Stepwise editing of a minibinder against a SinR-like protein

The target was a SinR-like protein from Enterobacterales, possibly a single domain of it.

Target sequence: MARYIITYDLVNRKDYGPLIERIKKYRKWAHPLESVWIVMTDDSATKIRDDLKNCLDNDDKVLVMKTTQGASWSGLNNNVSEWIKNNPAS

Starting minibinder: ESLRERVRRLAYENKDEFERQIREAAREEGKKEPSPALLAAFRREFAKRLAEVLKNVKSDDEREVYRAAYRAVVRAEMNLFGNPDAFREAILAQ

All structures and outcomes described here were computed, and none was measured by experiment.

The first step applied N79P+F81D+P84V to the starting design, the initial baseline. In the binder's third helix, N79 had grazed target N77 and F81 had made a backbone hydrogen bond to target N79, while P84 in the fourth helix lay against target W29. Under this variant, interaction with the target was predicted to be disfavoured. No reliable bound arrangement emerged. Proline may have distorted the helix end, although the three edits could not be separated.

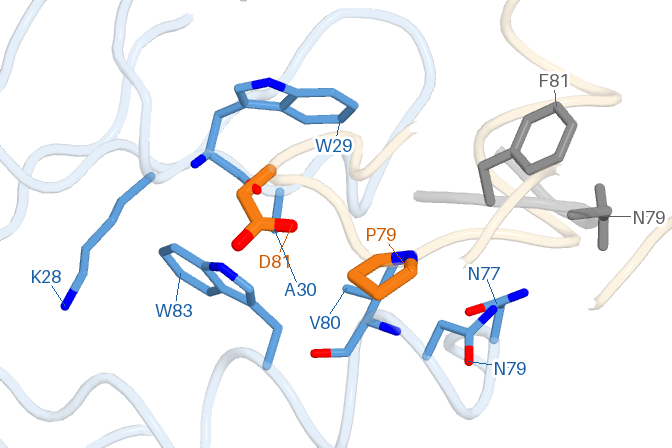
Binder edits F81D and N79P, laid onto the earlier pose near target N77, N79 and W83, with old side chains gray, new ones orange and target residues blue. Throughout, dashed lines are the polar contacts of just the one model drawn; the text follows the consensus of the predictions, so the two can differ.

The second step made R67Y+Y70K+L80P in the third helix. R67 had formed a salt bridge with target D9 and a hydrogen bond to the backbone of L10, Y70 had rested on target Y16 and I20, and L80 had brushed target N79. Carrying these edits, the binder formed a weaker predicted interaction than the baseline. It could not be placed with confidence. A charge on a hydrophobic patch and a proline in a helix were both plausible liabilities.

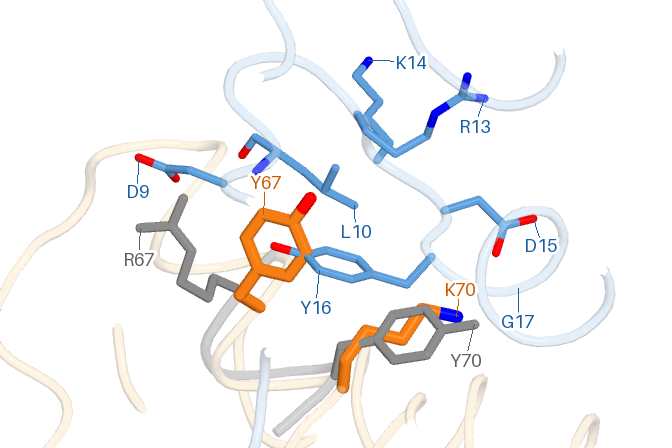
R67Y and Y70K, laid onto the earlier pose near target D9, L10 and Y16.

R63A+Y66W+F81L followed, replacing the binder residues that touched target V11, K14 and N79, respectively. The modelled complex suggested that binding was essentially unchanged, and the baseline stayed. A63 met target N12, W66 met R13, and L81 kept the hydrogen bond to N79. Binder E62 gained a salt bridge with target R13 as binder R67 lost its own with D9, so gains and losses may have cancelled.

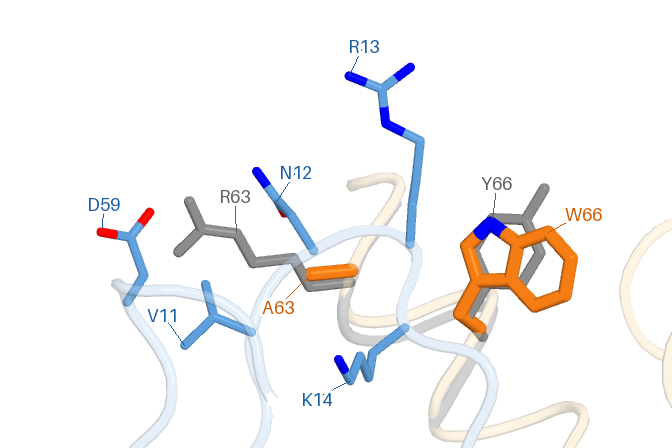
R63A and Y66W beside target V11, N12, R13 and K14.

The next step, R63E+Y66L, again replaced the partners of target V11 and K14. With these edits, the predicted affinity stayed about where it was, and they were not kept. E63 scarcely reached V11, L66 lay against target R13, and binder F81 lost its hydrogen bond. Tolerance of a charge reversal suggested that this target loop was undemanding.

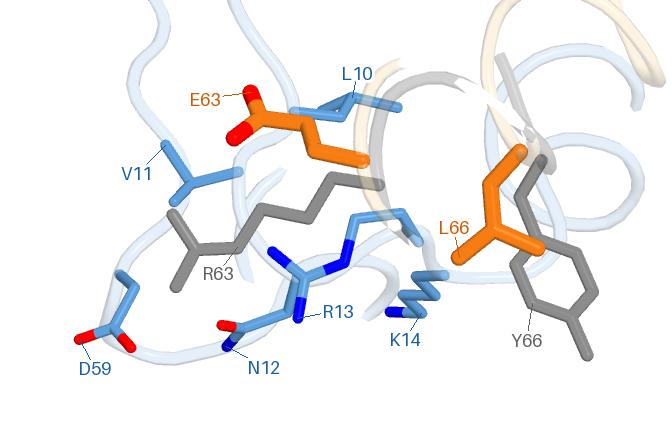
R63E and Y66L beside target V11, R13 and K14.

R67Q alone replaced the arginine that engaged target D9 and L10. By the prediction it was probably a neutral change, and the baseline stood. Glutamine kept the hydrogen bond to the L10 backbone without the salt bridge, implying that the charge was dispensable.

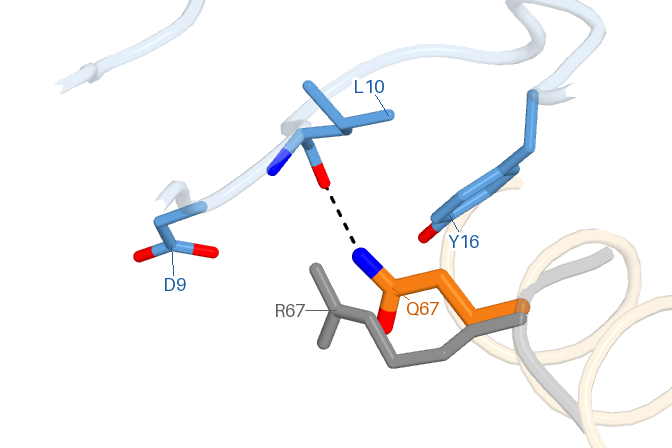
R67Q near target D9, L10 and Y16.

E17D+P84N came next. E17, in the binder's first helix, had sat near the like charge of target E21, and P84 had touched target W29. Under this variant, interaction was predicted to be strongly favoured, and it became the baseline. D17 remained close to E21, but N84 lay against target R27 and W29 and hydrogen-bonded to the backbone of both, while binder N83 gained contact with target A30. Unlike proline, asparagine can donate hydrogen bonds from both backbone and side chain, which should suit an exposed strand edge. The contacts thus pointed to position 84, though neither edit was tested alone.

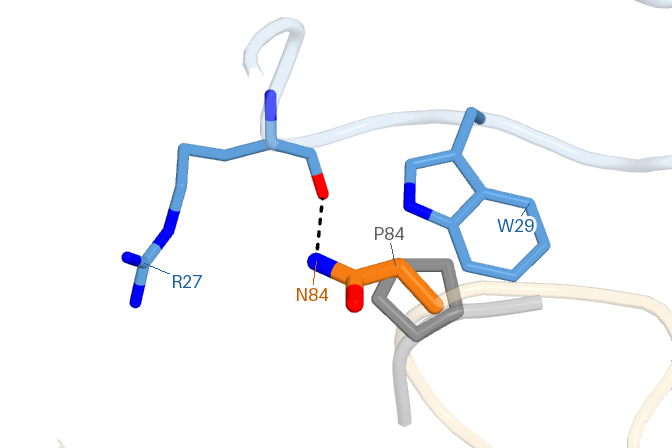
P84N beside target R27 and W29.

N83L altered the loop between the binder's third and fourth helices, where asparagine had touched target A30 and W83 and hydrogen-bonded to the backbone of target N79. Carrying this edit, the binder formed a far weaker predicted interaction than the baseline. No dependable complex was obtained. Leucine is similar in size but lacks the amide, so the hydrogen bond, or the loop shape it supported, probably mattered.

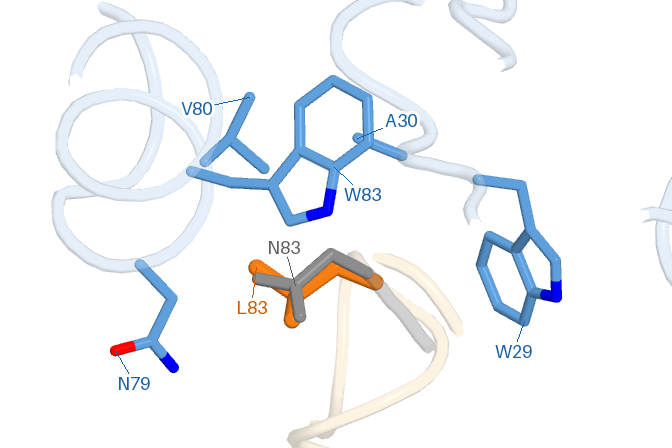
N83L among target A30, N79 and W83.

R88I changed a fourth-helix residue with no lasting target contact. The modelled complex suggested no real change in binding, and the edit was dropped. Isoleucine likewise made no steady contact, consistent with a peripheral position, although binder A86 now touched target N79.

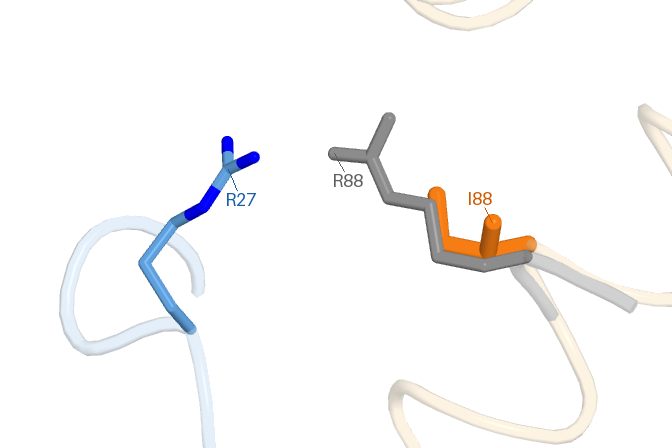
R88I with target R27.

The following step was M78H+F81L+N83R. Binder M78 had lain across target H31, L33 and E34, F81 had bonded to target N79, and N83 had engaged target A30, N79 and W83. With these edits, the predicted affinity fell sharply. The binder found no convincing placement. F81L had been tolerated earlier, so suspicion rested on losing the flexible, nonpolar methionine or the loop asparagine.

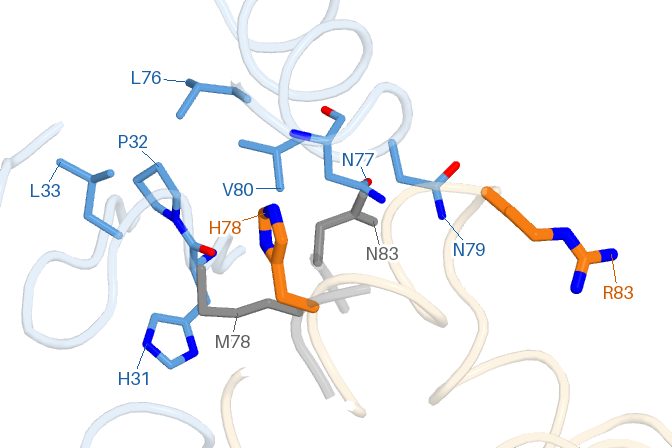
M78H and N83R, laid onto the earlier pose near target H31, L33 and N79.

R20S+G82Q replaced a first-helix arginine paired with target E21 and a loop glycine whose backbone bonded to that of target H31. The prediction marked this as probably a much worse binder. Its position on the target was unresolved. Glycine permits turns and close approaches that other residues resist, so G82Q may have disrupted the loop, but the lost salt bridge could also have contributed.

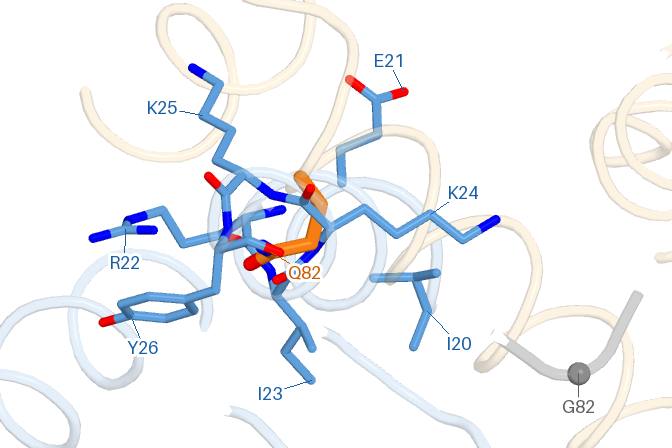
G82Q, laid onto the earlier pose, with target I20, E21 and K24.

Y70I+G82S+N84Y changed the binder residues that met target Y16, H31 and the R27–W29 stretch, respectively. Under this variant, interaction was predicted to be strongly disfavoured. No trustworthy complex resulted. Crowding at the glycine, loss of the asparagine amide and loss of aromatic packing were all possible causes.

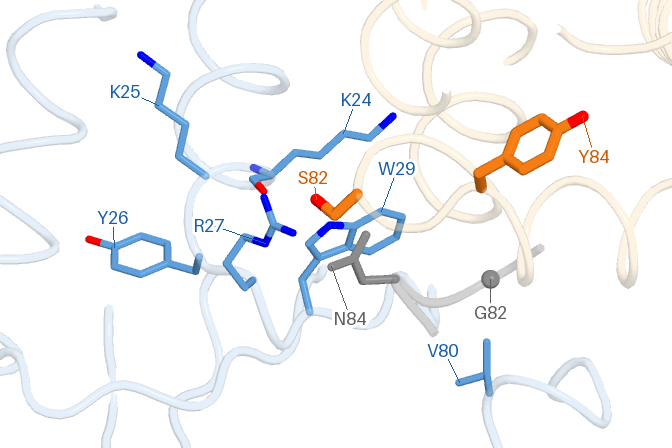
N84Y and G82S, laid onto the earlier pose near target R27 and W29.

In E77K+L80A+N84Q, the outgoing E77 had formed a salt bridge with target K24, L80 had lightly touched target N79, and N84 had bonded to target R27 and W29. Carrying these edits, the binder formed a much weaker predicted interaction than the baseline. Its bound arrangement was uncertain. Lysine would be expected to repel K24, and the longer glutamine may have misplaced the amide.

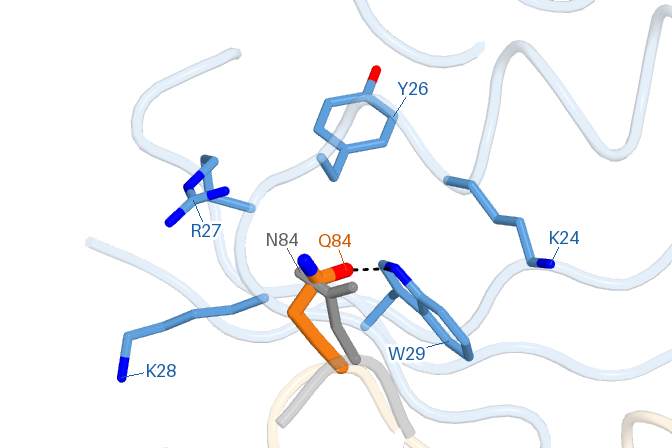
N84Q near target R27, K28 and W29.

R67Y+E77V replaced the third-helix partners of target D9 and K24, both held by salt bridges. The modelled complex suggested much looser binding. The binder could not be located reliably. Since R67Q had been tolerated, the bulk of tyrosine or the loss of the acid at 77 seemed likelier causes than the missing positive charge.

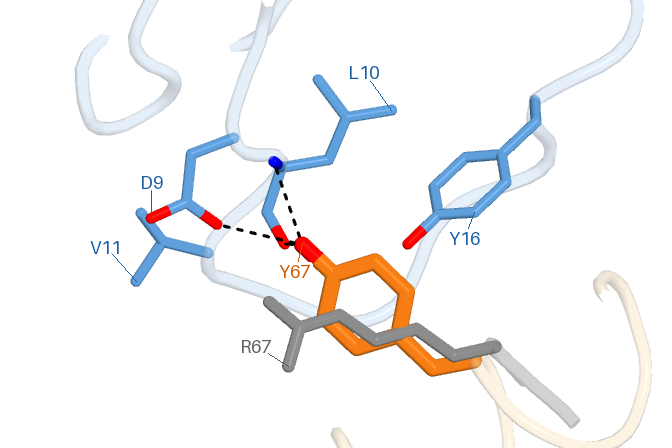
R67Y near target D9, L10 and Y16.

N83L+R88T exchanged the loop asparagine that contacted target A30, N79 and W83, along with an arginine lacking steady contacts. With these edits, the predicted affinity dropped steeply. Again no credible complex formed. N83L had done the same alone and was probably sufficient explanation.

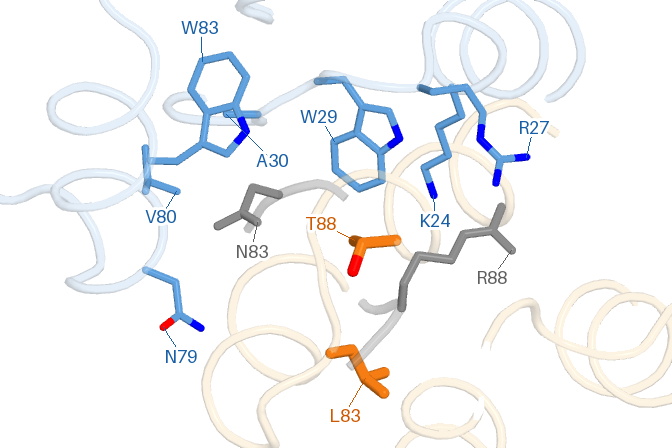
N83L and R88T, laid onto the earlier pose near target A30, N79 and W83.

Q21M changed a first-helix glutamine that rested on target E21. The prediction made it probably a better binder, and it joined the baseline. Methionine touched both G17 and E21 of the target, binder E77 packed against target K24, and binder D17 no longer sat close to E21. A flexible nonpolar chain may have fitted the target helix better, with relief of repulsion perhaps helping.

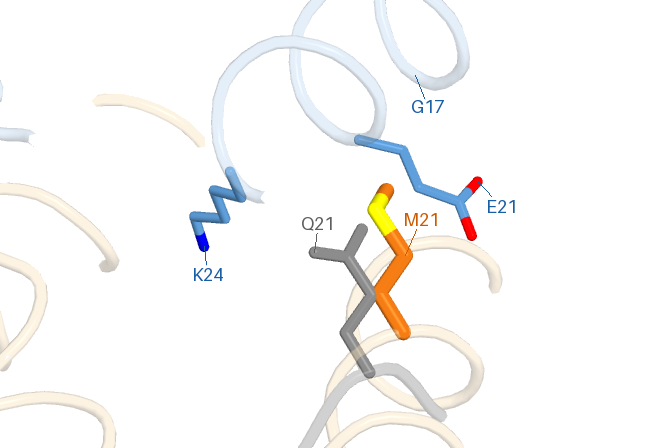
Q21M beside target G17, E21 and K24.

E24R+R63K+V74L followed. Binder E24 had been near the like charge of target E21, R63 had touched target V11, and V74 had touched target E34. Under this variant, interaction was predicted to be favoured, and it became the baseline. R24 formed a salt bridge with E21, K63 added one with D9 while keeping V11, and L74 reached Y16, I20 and H31 as well as E34. Binder M21 shifted from target G17 to K24 and E77 gained target H31, while binder F18 and R20 lost their contacts with target I20 and E21. Better charge pairing and fuller packing were both plausible reasons, and no edit could be credited individually.

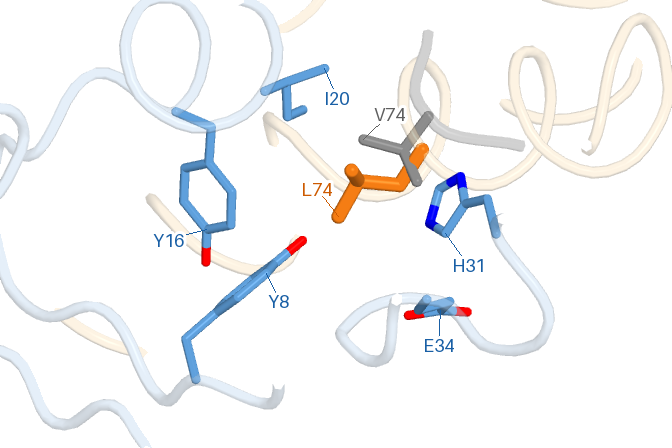
V74L among target Y16, I20, H31 and E34.

The best design therefore carried E17D+Q21M+E24R+R63K+V74L+P84N. It was predicted to bind far better than the starting design, with a confidently modelled interface.

Final sequence: ESLRERVRRLAYENKDDFERMIRRAAREEGKKEPSPALLAAFRREFAKRLAEVLKNVKSDDEKEVYRAAYRAVLRAEMNLFGNNDAFREAILAQ

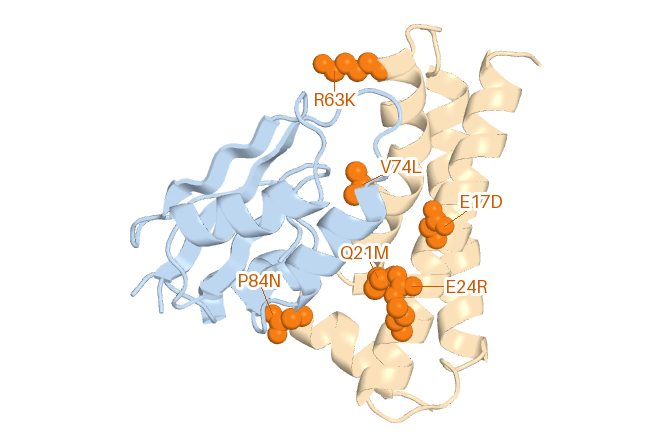
The final complex, with the target pale blue, the binder pale orange and side chains that differ from the start as orange spheres.

Taken together, the predictions favoured a binder that meets the target backbone around R27–H31 and N79 with glycine at 82 and asparagines at 83 and 84, the evidence being most direct for 83. Along the third helix, they favoured aromatic or nonpolar side chains at 70, 74 and 78 over target Y16, I20, H31 and L33, and an acid at 77 facing target K24. The arginines at 71 and 75 paired with target E34 but were never varied. In the first helix, the preferred design had methionine at 21 and a positive charge at 24 opposite target E21. Positions 63, 66 and 88 appeared permissive, and 67 accepted glutamine. The predictions argued against leucine at 83 and, less directly because the edits came in groups, against prolines late in the third helix, tyrosine at 67, loss of the acid at 77 and any side chain at 82.